# Designing a minibinder for an RNase A-like domain

A tryptophan on one of the target's helices marks this binding site, beside a strand whose backbone is open to pairing. The target is an RNase A-like domain-containing protein from an unclassified Ruminococcus, and the binder has 63 residues. All structures and outcomes here are computed, and none has been confirmed by experiment.

Target sequence: MELSKQLYREIEELQVKELFRAYNPDHMERKHILVTDGDLLQRLCRIKIEKDEIILCTKFSEPLDEVLNLIHDCILKNTRDIEKWNPLKTDLVLHMPLGKVIGYGYVQRTDTTRPFKMSAIRIILSASPVKGRLLAVRTAYPVPDSDEIDEVWEAKDEYEDKLQKNRQKKRELLMLSFLMN

Starting binder: MKRKDNENAGIFTVKNPSRKERKEYRETKKLLKAAGFSPREVYKILADKFPGMTYYDDDDDDF

Backbone model:
């Protein structure tokens, strides 16, 4: 069986930029590197709030060549997942904390004037559209690590508590205005 | 189709857990760190134990 051997060979033989040549790296660059803060916020505002979900819109804070290096390193560190993967059947999603901030984003149900730092990476691998090649990088973007996700939840609670406190203050002022006539 | 999928491009969804689930998550994370698991191991174990922290694939590529 040669599938995983061919995948390893493609990784070893290709520089990080060549992994993206089978796909359009300009697409990932536009959506997650060149995207503006205003675009992220507009995208976030269009998404309906669901009780069970919190939506984030994220981008890298690094230039393309640094992002490509991060992606390559992450692929090399996740060979066990790659060995189990059949690219002819599904995409493969890799998630990895990086121990440093690589991007940021805005979070639904929080104060959207301030972004959150992101220290993990999500990478989507797919079958290459190039005949004779198996591996391509479809896209990648920064995501919260396990500590940062807890900060997201805490920020949601703080924001909602702040709104509740403001509502209570308005009720107290309204009651006082009735009493003062 | 492409336009509908593109409207969701670049978003990332996280579960909004109950207060109890968040406490369990934090306690599990603390125990794993105290036991000496690496950040990557902590991440994977937490993702397995709390699958609601996984996310939907929101990125749409045009070819």
């Amino acid at each position: 069986m040669e599938l995983s051997k061919q995948l390893y060979r493609e990784i070893e033989e290709l520089q990080v930029k060549e992994l993206f040549r089978a796909y359009n790296p300009d697409h990932m660059e536009r959506k997650h590197i060149l995207v503006t803060d205003g675009d992220l916020l507009q995208r976030l505002c269009r998404i309906k709030i669901e009780k069970d979900e919190i939506i984030l819109c994220t981008k890298f804070s690094e230039p393309l060549d640094e992002v490509l290096n991060l992606i390559h390193d992450c692929i090399l560190k996740n060979t066990r997942d790659i060995e189990k993967w059949n690219p002819l059947k599904t995409d493969l999603v890799l998630h990895m904390p990086l121990g440093k901030v690589i991007g940021y984003g805005y979070v639904q149900r929080t104060d959207t004037t301030r972004p959150f730092k992101m220290s993990a990476i999500r990478i989507i691998l797919s079958a290459s559209p190039v005949k004779g090649r198996l591996l391509a990088v479809r896209t990648a973007y920064p995501v919260p690590d396990s500590d940062e996700i807890d900060e997201v939840w805490e920020a949601k609670d703080e924001y909602e508590d702040k709104l509740q406190k403001n509502r209570q203050k308005k009720r107290e002022l309204l009651m006082l205005s009735f009493l003062m006539n | 189709m492409k336009r509908k999928d593109n409207e969701n491009a670049g978003i990332f969804t996280v579960k909004n857990p109950s207060r109890k689930e968040r406490k369990e998550y934090r306690e599990t994370k603390k125990l794993l760190k105290a036991a000496g698991f690496s950040p990557r191991e902590v991440y994977k174990i937490l993702a397995d134990k709390f699958p609601g922290m996984t996310y939907y694939d929101d990125d749409d590529d045009d070819f």

The binder lays a short strand along target Ile54 to Leu56, and its second helix rests on the tryptophan, Trp153. Each variant is made from the template, meaning the best design so far, and edits always refer to the binder.

## The paired strand and its flanks

Variant 1 is N16S. Just past the binder's strand, Asn16 hydrogen-bonds to the backbone of target Lys51 and Asp52 and touches Glu53, Ile54 and Lys156. Introduced into the template, the edit produces a predicted loss in binding. No reliable pose emerges, so the idea that serine is too short for these contacts remains a guess.

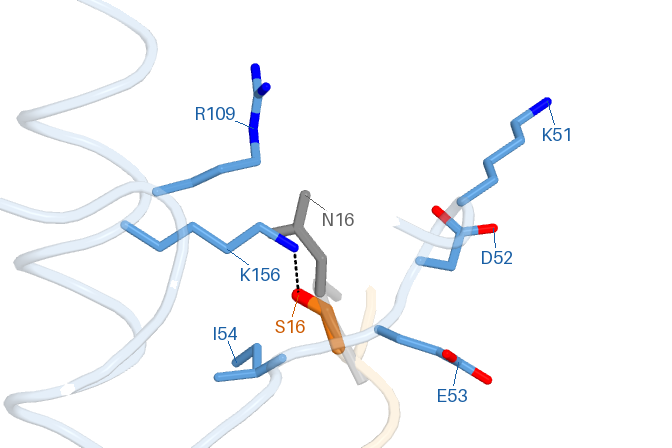
N16S beside target Lys51, Asp52 and Lys156, with the old side chain gray, the new one orange and target residues blue. These views use one predicted model apiece and draw its polar contacts as dashes; the text goes by what most predictions agree on, which may be fewer bonds.

Variant 2 combines D5N, V14L and D57T. Strand residue Val14 pairs with target Ile54 and touches Leu56 and Ile149; binder Asp5 and Asp57 make little or no contact. With these edits, the complex is expected to be more stable, and all three enter the template. Leu14 also reaches target Val152. Better filling of this hydrophobic patch is a plausible cause, though the edit is not tested alone.

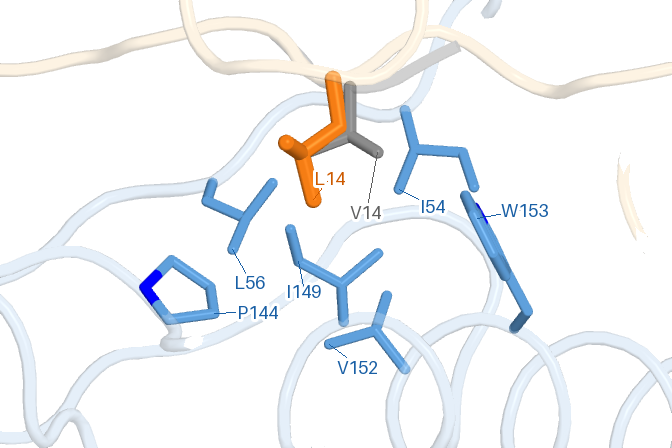
V14L among target Leu56, Ile149, Val152 and Trp153.

Variant 3 is F12Q. Strand residue Phe12 pairs with target Leu56 and lies against Tyr141, Val143 and Pro144. After the edit, the modelled binder holds on about as tightly as the template, which keeps Phe12. Glutamine retains the pairing and hydrogen-bonds to target Thr58 and the Pro142 backbone, perhaps offsetting lost packing.

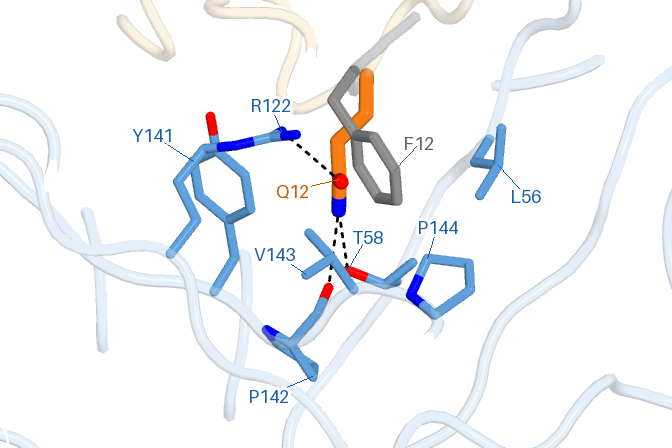
F12Q with target Leu56, Thr58, Tyr141 and Pro142.

Variant 4 carries the loop edits I11V, D58S and D61E. Binder Ile11 rests on target Arg43, Ile47 and Ile55, while the two aspartates hardly engage. The predictions make this a gain for binding, and it becomes the template. Val11 adds target Cys57, and binder Tyr56 settles against target Thr139 and Tyr141. The benefit may be indirect and cannot be assigned to one edit.

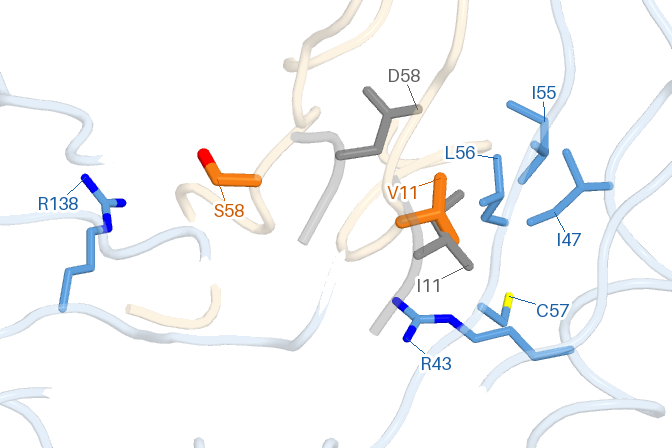
I11V and D58S with target Arg43, Ile47, Cys57 and Arg138.

## The second helix and the outlying loops

Variant 5 combines A9H, K33N and D59R. The binder's Ala9 backbone bonds to target Arg43; Lys33 forms a salt bridge with target Asp147, and Asp59 with target Lys31 and Arg43. Together the edits produce a loss in computed binding. The pose shifts, and although His9 bonds to target His27, those salt bridges vanish, a likely cost.

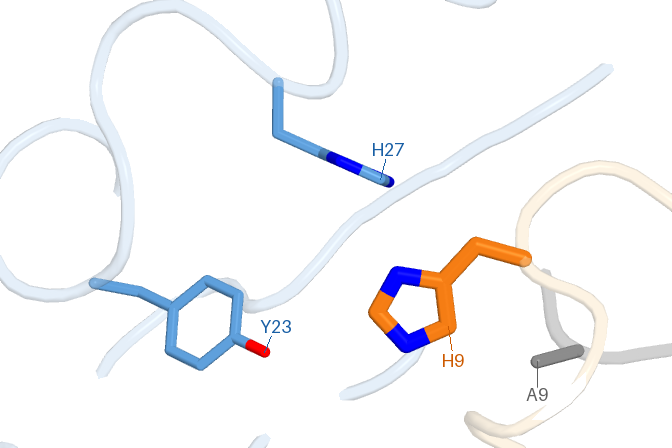
A9H near target Tyr23 and His27, with the old binder laid onto the new pose.

Variant 6 carries N8Y, Y25N and Y56L. Binder Asn8 grazes target Ile47, helical Tyr25 meets target Trp153 and the Ser146 backbone, and Tyr56 lies on target Ile124, Thr139 and Tyr141. The resulting complex is predicted to be far less stable. In a shifted pose, Tyr8 bonds to target Asp91, but Asn25 and binder Leu56 scarcely make contact. Lost aromatic packing may be responsible.

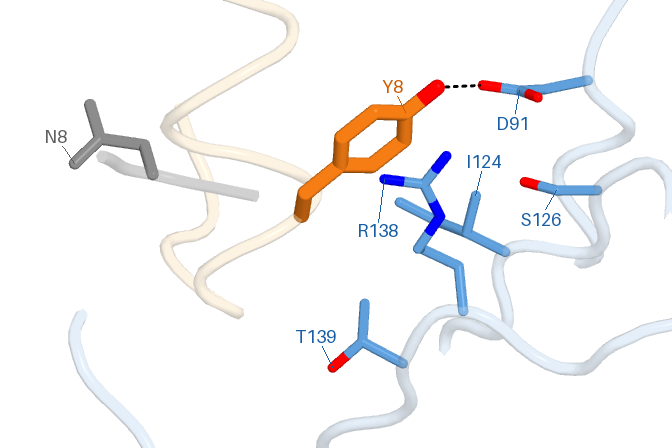
N8Y near target Asp91, Ile124 and Arg138, with the old binder laid onto the new pose.

Variant 7 makes N8Q, F12Y and Y25S, altering peripheral Asn8 and the binder rings that meet target Val143 and Trp153. The modelled binder holds on far more loosely than the template. As the pose shifts, Tyr12 loses target Val143 and Pro144, and Ser25 loses the bond to target Ser146. Either could contribute.

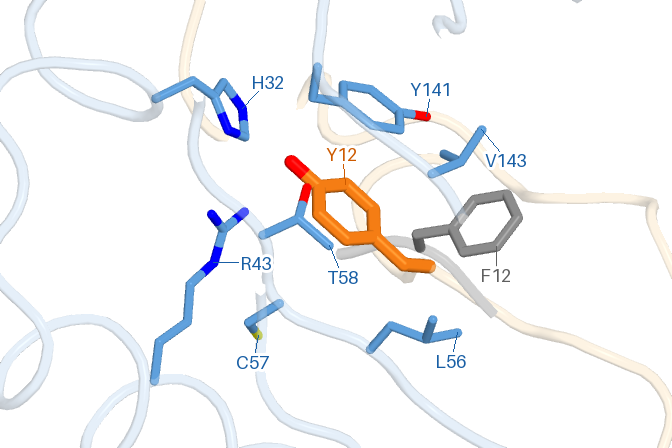
F12Y with target Leu56, Tyr141 and Val143.

Variant 8 combines R22D, Y56L and D59P. Helical Arg22 lies on target Trp153 and bridges to Glu154 and Asp157, while binder Tyr56 and Asp59 hold the loop contacts described above. This is a large predicted loss for binding. The binder adopts a different pose, with Asp22 unengaged. An acid facing an acidic helix is probably repelled, though the other edits may share the blame.

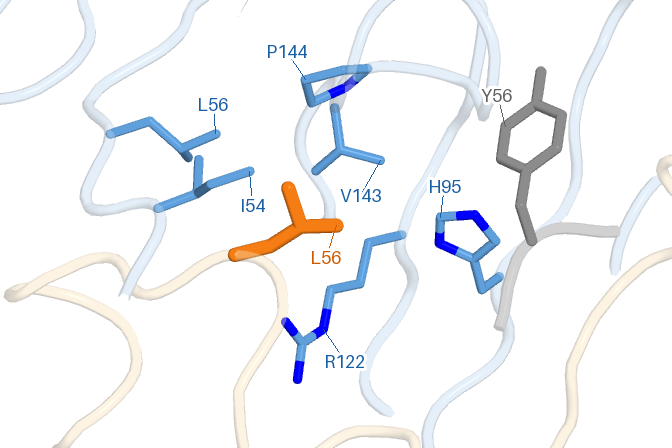
Binder Y56L near target Leu56, Arg122 and Val143, with the old binder laid onto the new pose.

## The strand's pocket and the third helix

Variant 9 carries N8W, F12Y and K33R. Binder Asn8 sits at the rim, Phe12 occupies the pocket around target Val143, and Lys33 pairs with target Asp147. In the template, these edits produce a predicted loss in binding. Tyr12 and Arg33 keep the same partners and Trp8 only grazes the target, so their contacts offer little explanation, although the pose shifts.

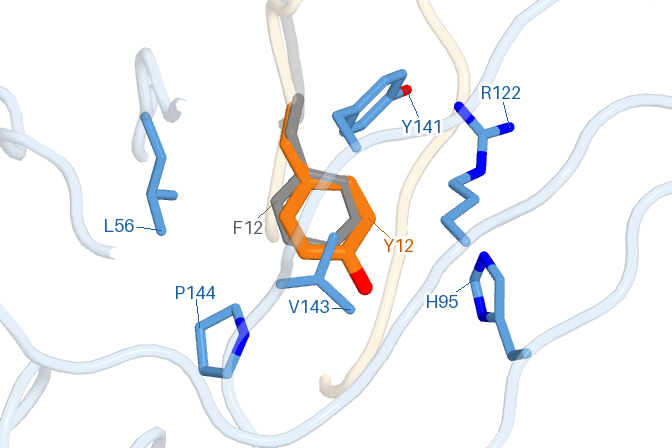
F12Y among target Leu56, Arg122, Tyr141 and Pro144.

Variant 10 makes F12I, R40Q and Y56N. Binder Phe12 and Tyr56 both touch target Tyr141; Arg40, on the third helix, bonds to target Lys77 and Asn78. The edited complex is expected to be about as stable as before, and the template stands. Ile12 packs against target Leu56, Thr58 and Tyr141, Gln40 still bonds to target Asn78, and Asn56 nearly lets go. The retained contacts apparently suffice.

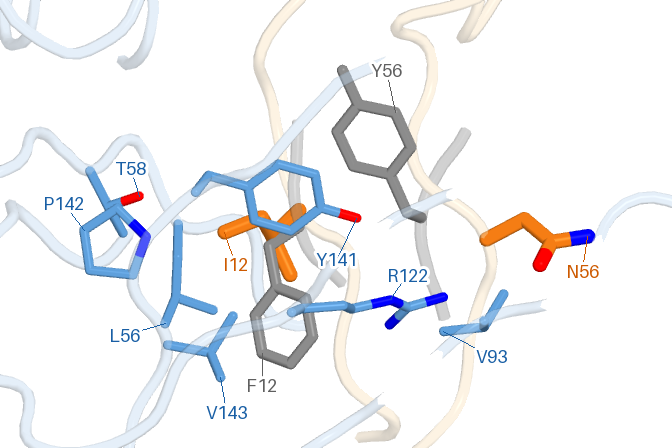
F12I and Y56N with target Leu56, Thr58, Val93 and Tyr141.

Variant 11 is F12L alone, replacing the ring that touches target Leu56, Arg122, Tyr141, Val143 and Pro144. The binder is predicted to hold on more loosely. Leucine loses target Arg122 and Pro144. Size alone cannot explain this, since glutamine and isoleucine are tolerated; their contact with target Thr58 may compensate.

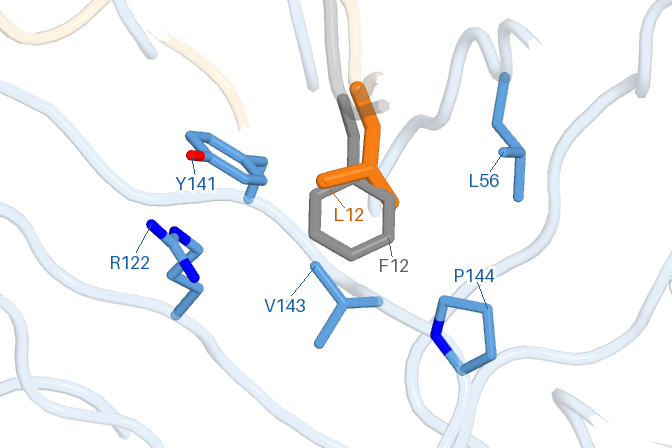
F12L with target Leu56, Arg122, Val143 and Pro144.

Variant 12 combines N16K, R40Q and T54F, at positions that hydrogen-bond to target Lys51, Asn78 and Arg122, respectively. By prediction it is a non-event for binding, and the template stays. Gln40 keeps its bond, whereas Lys16 and Phe54 lose theirs. Lys16 still pairs with target Asp52 and gains a salt bridge to Glu160, which may balance the losses.

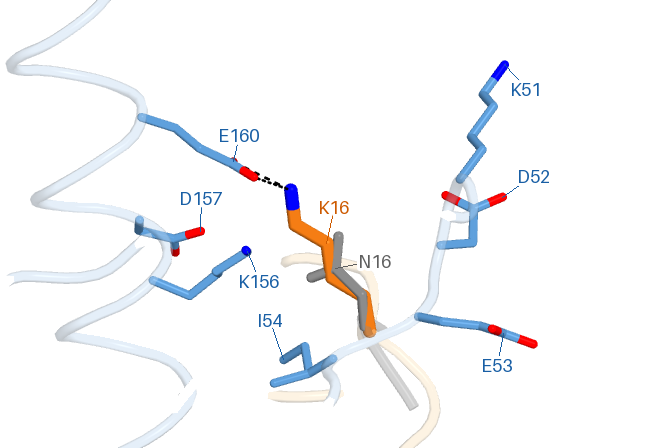
N16K near target Asp52, Ile54 and Glu160.

Variant 13 carries N8T, F12Y and Y55L. Binder Asn8 grazes target Ile47, Phe12 fills its pocket, and loop residue Tyr55 bonds to target Glu53. These edits produce a loss in computed binding. Thr8 meets target Ile47 and Leu55 meets target His95, but the Glu53 bond disappears and Tyr12 loses much of the pocket, probably a poor exchange.

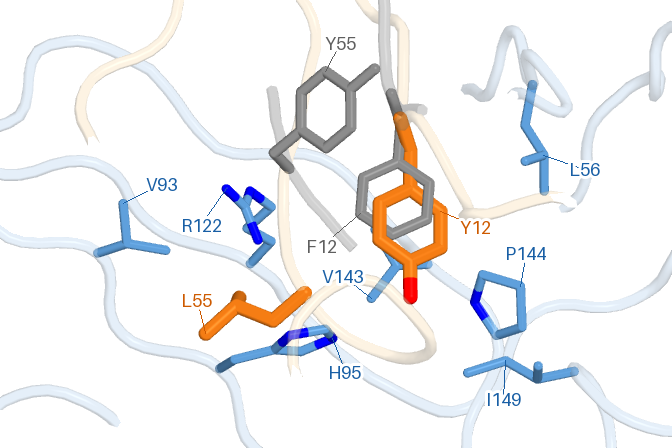
F12Y and Y55L with target Leu56, His95, Arg122 and Val143.

Variant 14 makes F12W, R40W and Y43W. Besides the pocket ring, it replaces binder Arg40 and Tyr43, which both lie on target Met96 and Pro97. The complex is expected to be less stable. Trp12 keeps most of the pocket, but Trp40 makes no hydrogen bonds and Trp43 leaves target Met96 and Pro97. Bulk seems a poor substitute for those contacts.

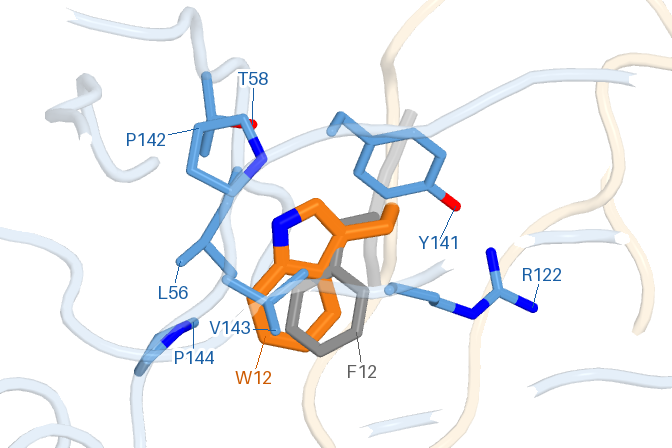
F12W among target Leu56, Tyr141, Val143 and Pro144.

Variant 15 combines P39G, R40H and D59E. Binder Pro39 brushes target Pro97, Arg40 bonds to target Lys77 and Asn78, and Asp59 bridges to target Lys31 and Arg43. The modelled grip is looser than the template's. His40 keeps only the Asn78 bond, and Glu59 has no steady partner despite its unchanged charge. Either loss could matter.

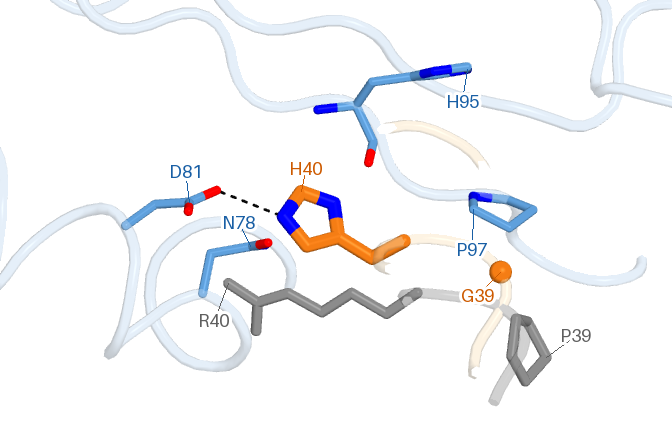
R40H and P39G near target Asn78, His95 and Pro97, with the old binder laid onto the new pose.

## Along the target's tryptophan helix

Variant 16 carries A9I, L14R and K15M. Binder Leu14 nestles against target Ile149, Val152 and Trp153, while the Ala9 and Lys15 backbones bond to target Arg43 and Trp153. The prediction is a large loss for binding. The pose shifts, and all three positions lose their backbone bonds. A charge in the hydrophobic patch is the likeliest cause, though it is not isolated.

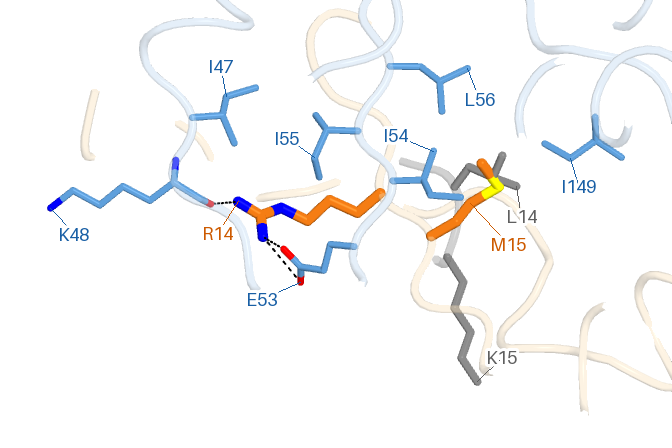
L14R and K15M near target Glu53, Ile54 and Ile149, with the old binder laid onto the new pose.

Variant 17 is K29N. On the binder's second helix, Lys29 touches target Ser146 and forms salt bridges with Asp147 and Asp150. The edit produces a predicted gain in binding and joins the template. Asn29 hydrogen-bonds to target Ser146 and Asp147, while binder Arg19 gains a salt bridge to target Asp161. The shorter side chain may let the helix seat better.

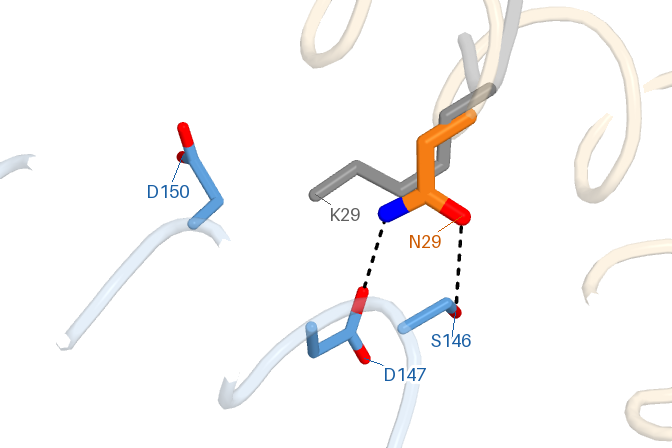
K29N with target Ser146, Asp147 and Asp150.

Variant 18 makes F12Q, L14M and Y25F. Binder Phe12 fills its pocket, Leu14 touches target Val152 and Trp153, and Tyr25 bonds to the target's Ser146 backbone. The complex is expected to be far less stable. Gln12 trades packing for a bond to target Thr58, Met14 loses both of those neighbours, and Phe25 loses the hydrogen bond. Since F12Q alone is neutral in an earlier template, the other edits or their combination are the likelier cause.

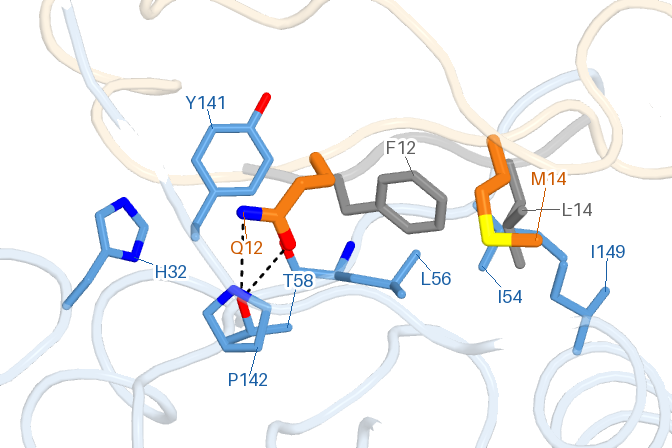
F12Q and L14M with target Leu56, Thr58, Tyr141 and Ile149.

## The whole interface

The best design is variant 17, predicted to bind far better than the start. It carries D5N, I11V, V14L, K29N, D57T, D58S and D61E.

Final binder: MKRKNNENAGVFTLKNPSRKERKEYRETNKLLKAAGFSPREVYKILADKFPGMTYYTSDDEDF

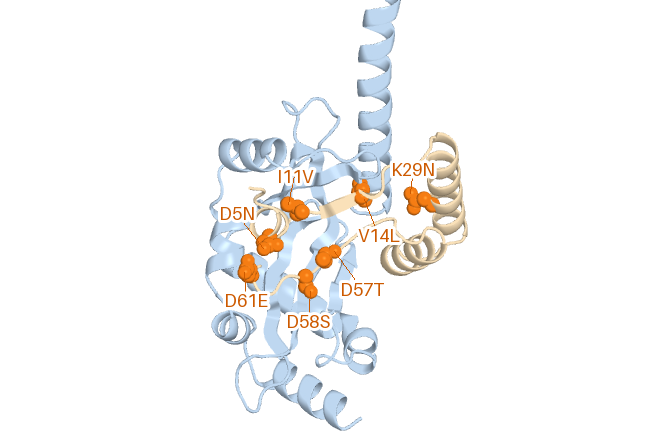
The final complex, with the target pale blue, the binder pale orange and side chains that differ from the start as orange spheres.

The predictions favor a binder strand paired with target Ile54 and Leu56, with leucine at position 14 filling the patch beside target Trp153. Phenylalanine suits position 12, although glutamine and isoleucine are tolerated in some settings. Position 16 favors asparagine over serine, and lysine is tolerated alongside other edits.

On the binder's second helix, they favor Arg22 facing the target's acids, Tyr25 offering both a ring and a hydroxyl, and a short, hydrogen-bonding Asn29, the only gain traced to a single edit. On the third, a long polar side chain, arginine or glutamine, suits position 40.

They disfavor serine at binder position 16 and leucine at 12. Less certainly, because the evidence comes from combined edits, they also disfavor a charge at 14, an acid at 22, larger rings at 12, 40 and 43, and replacing Tyr25 or Asp59.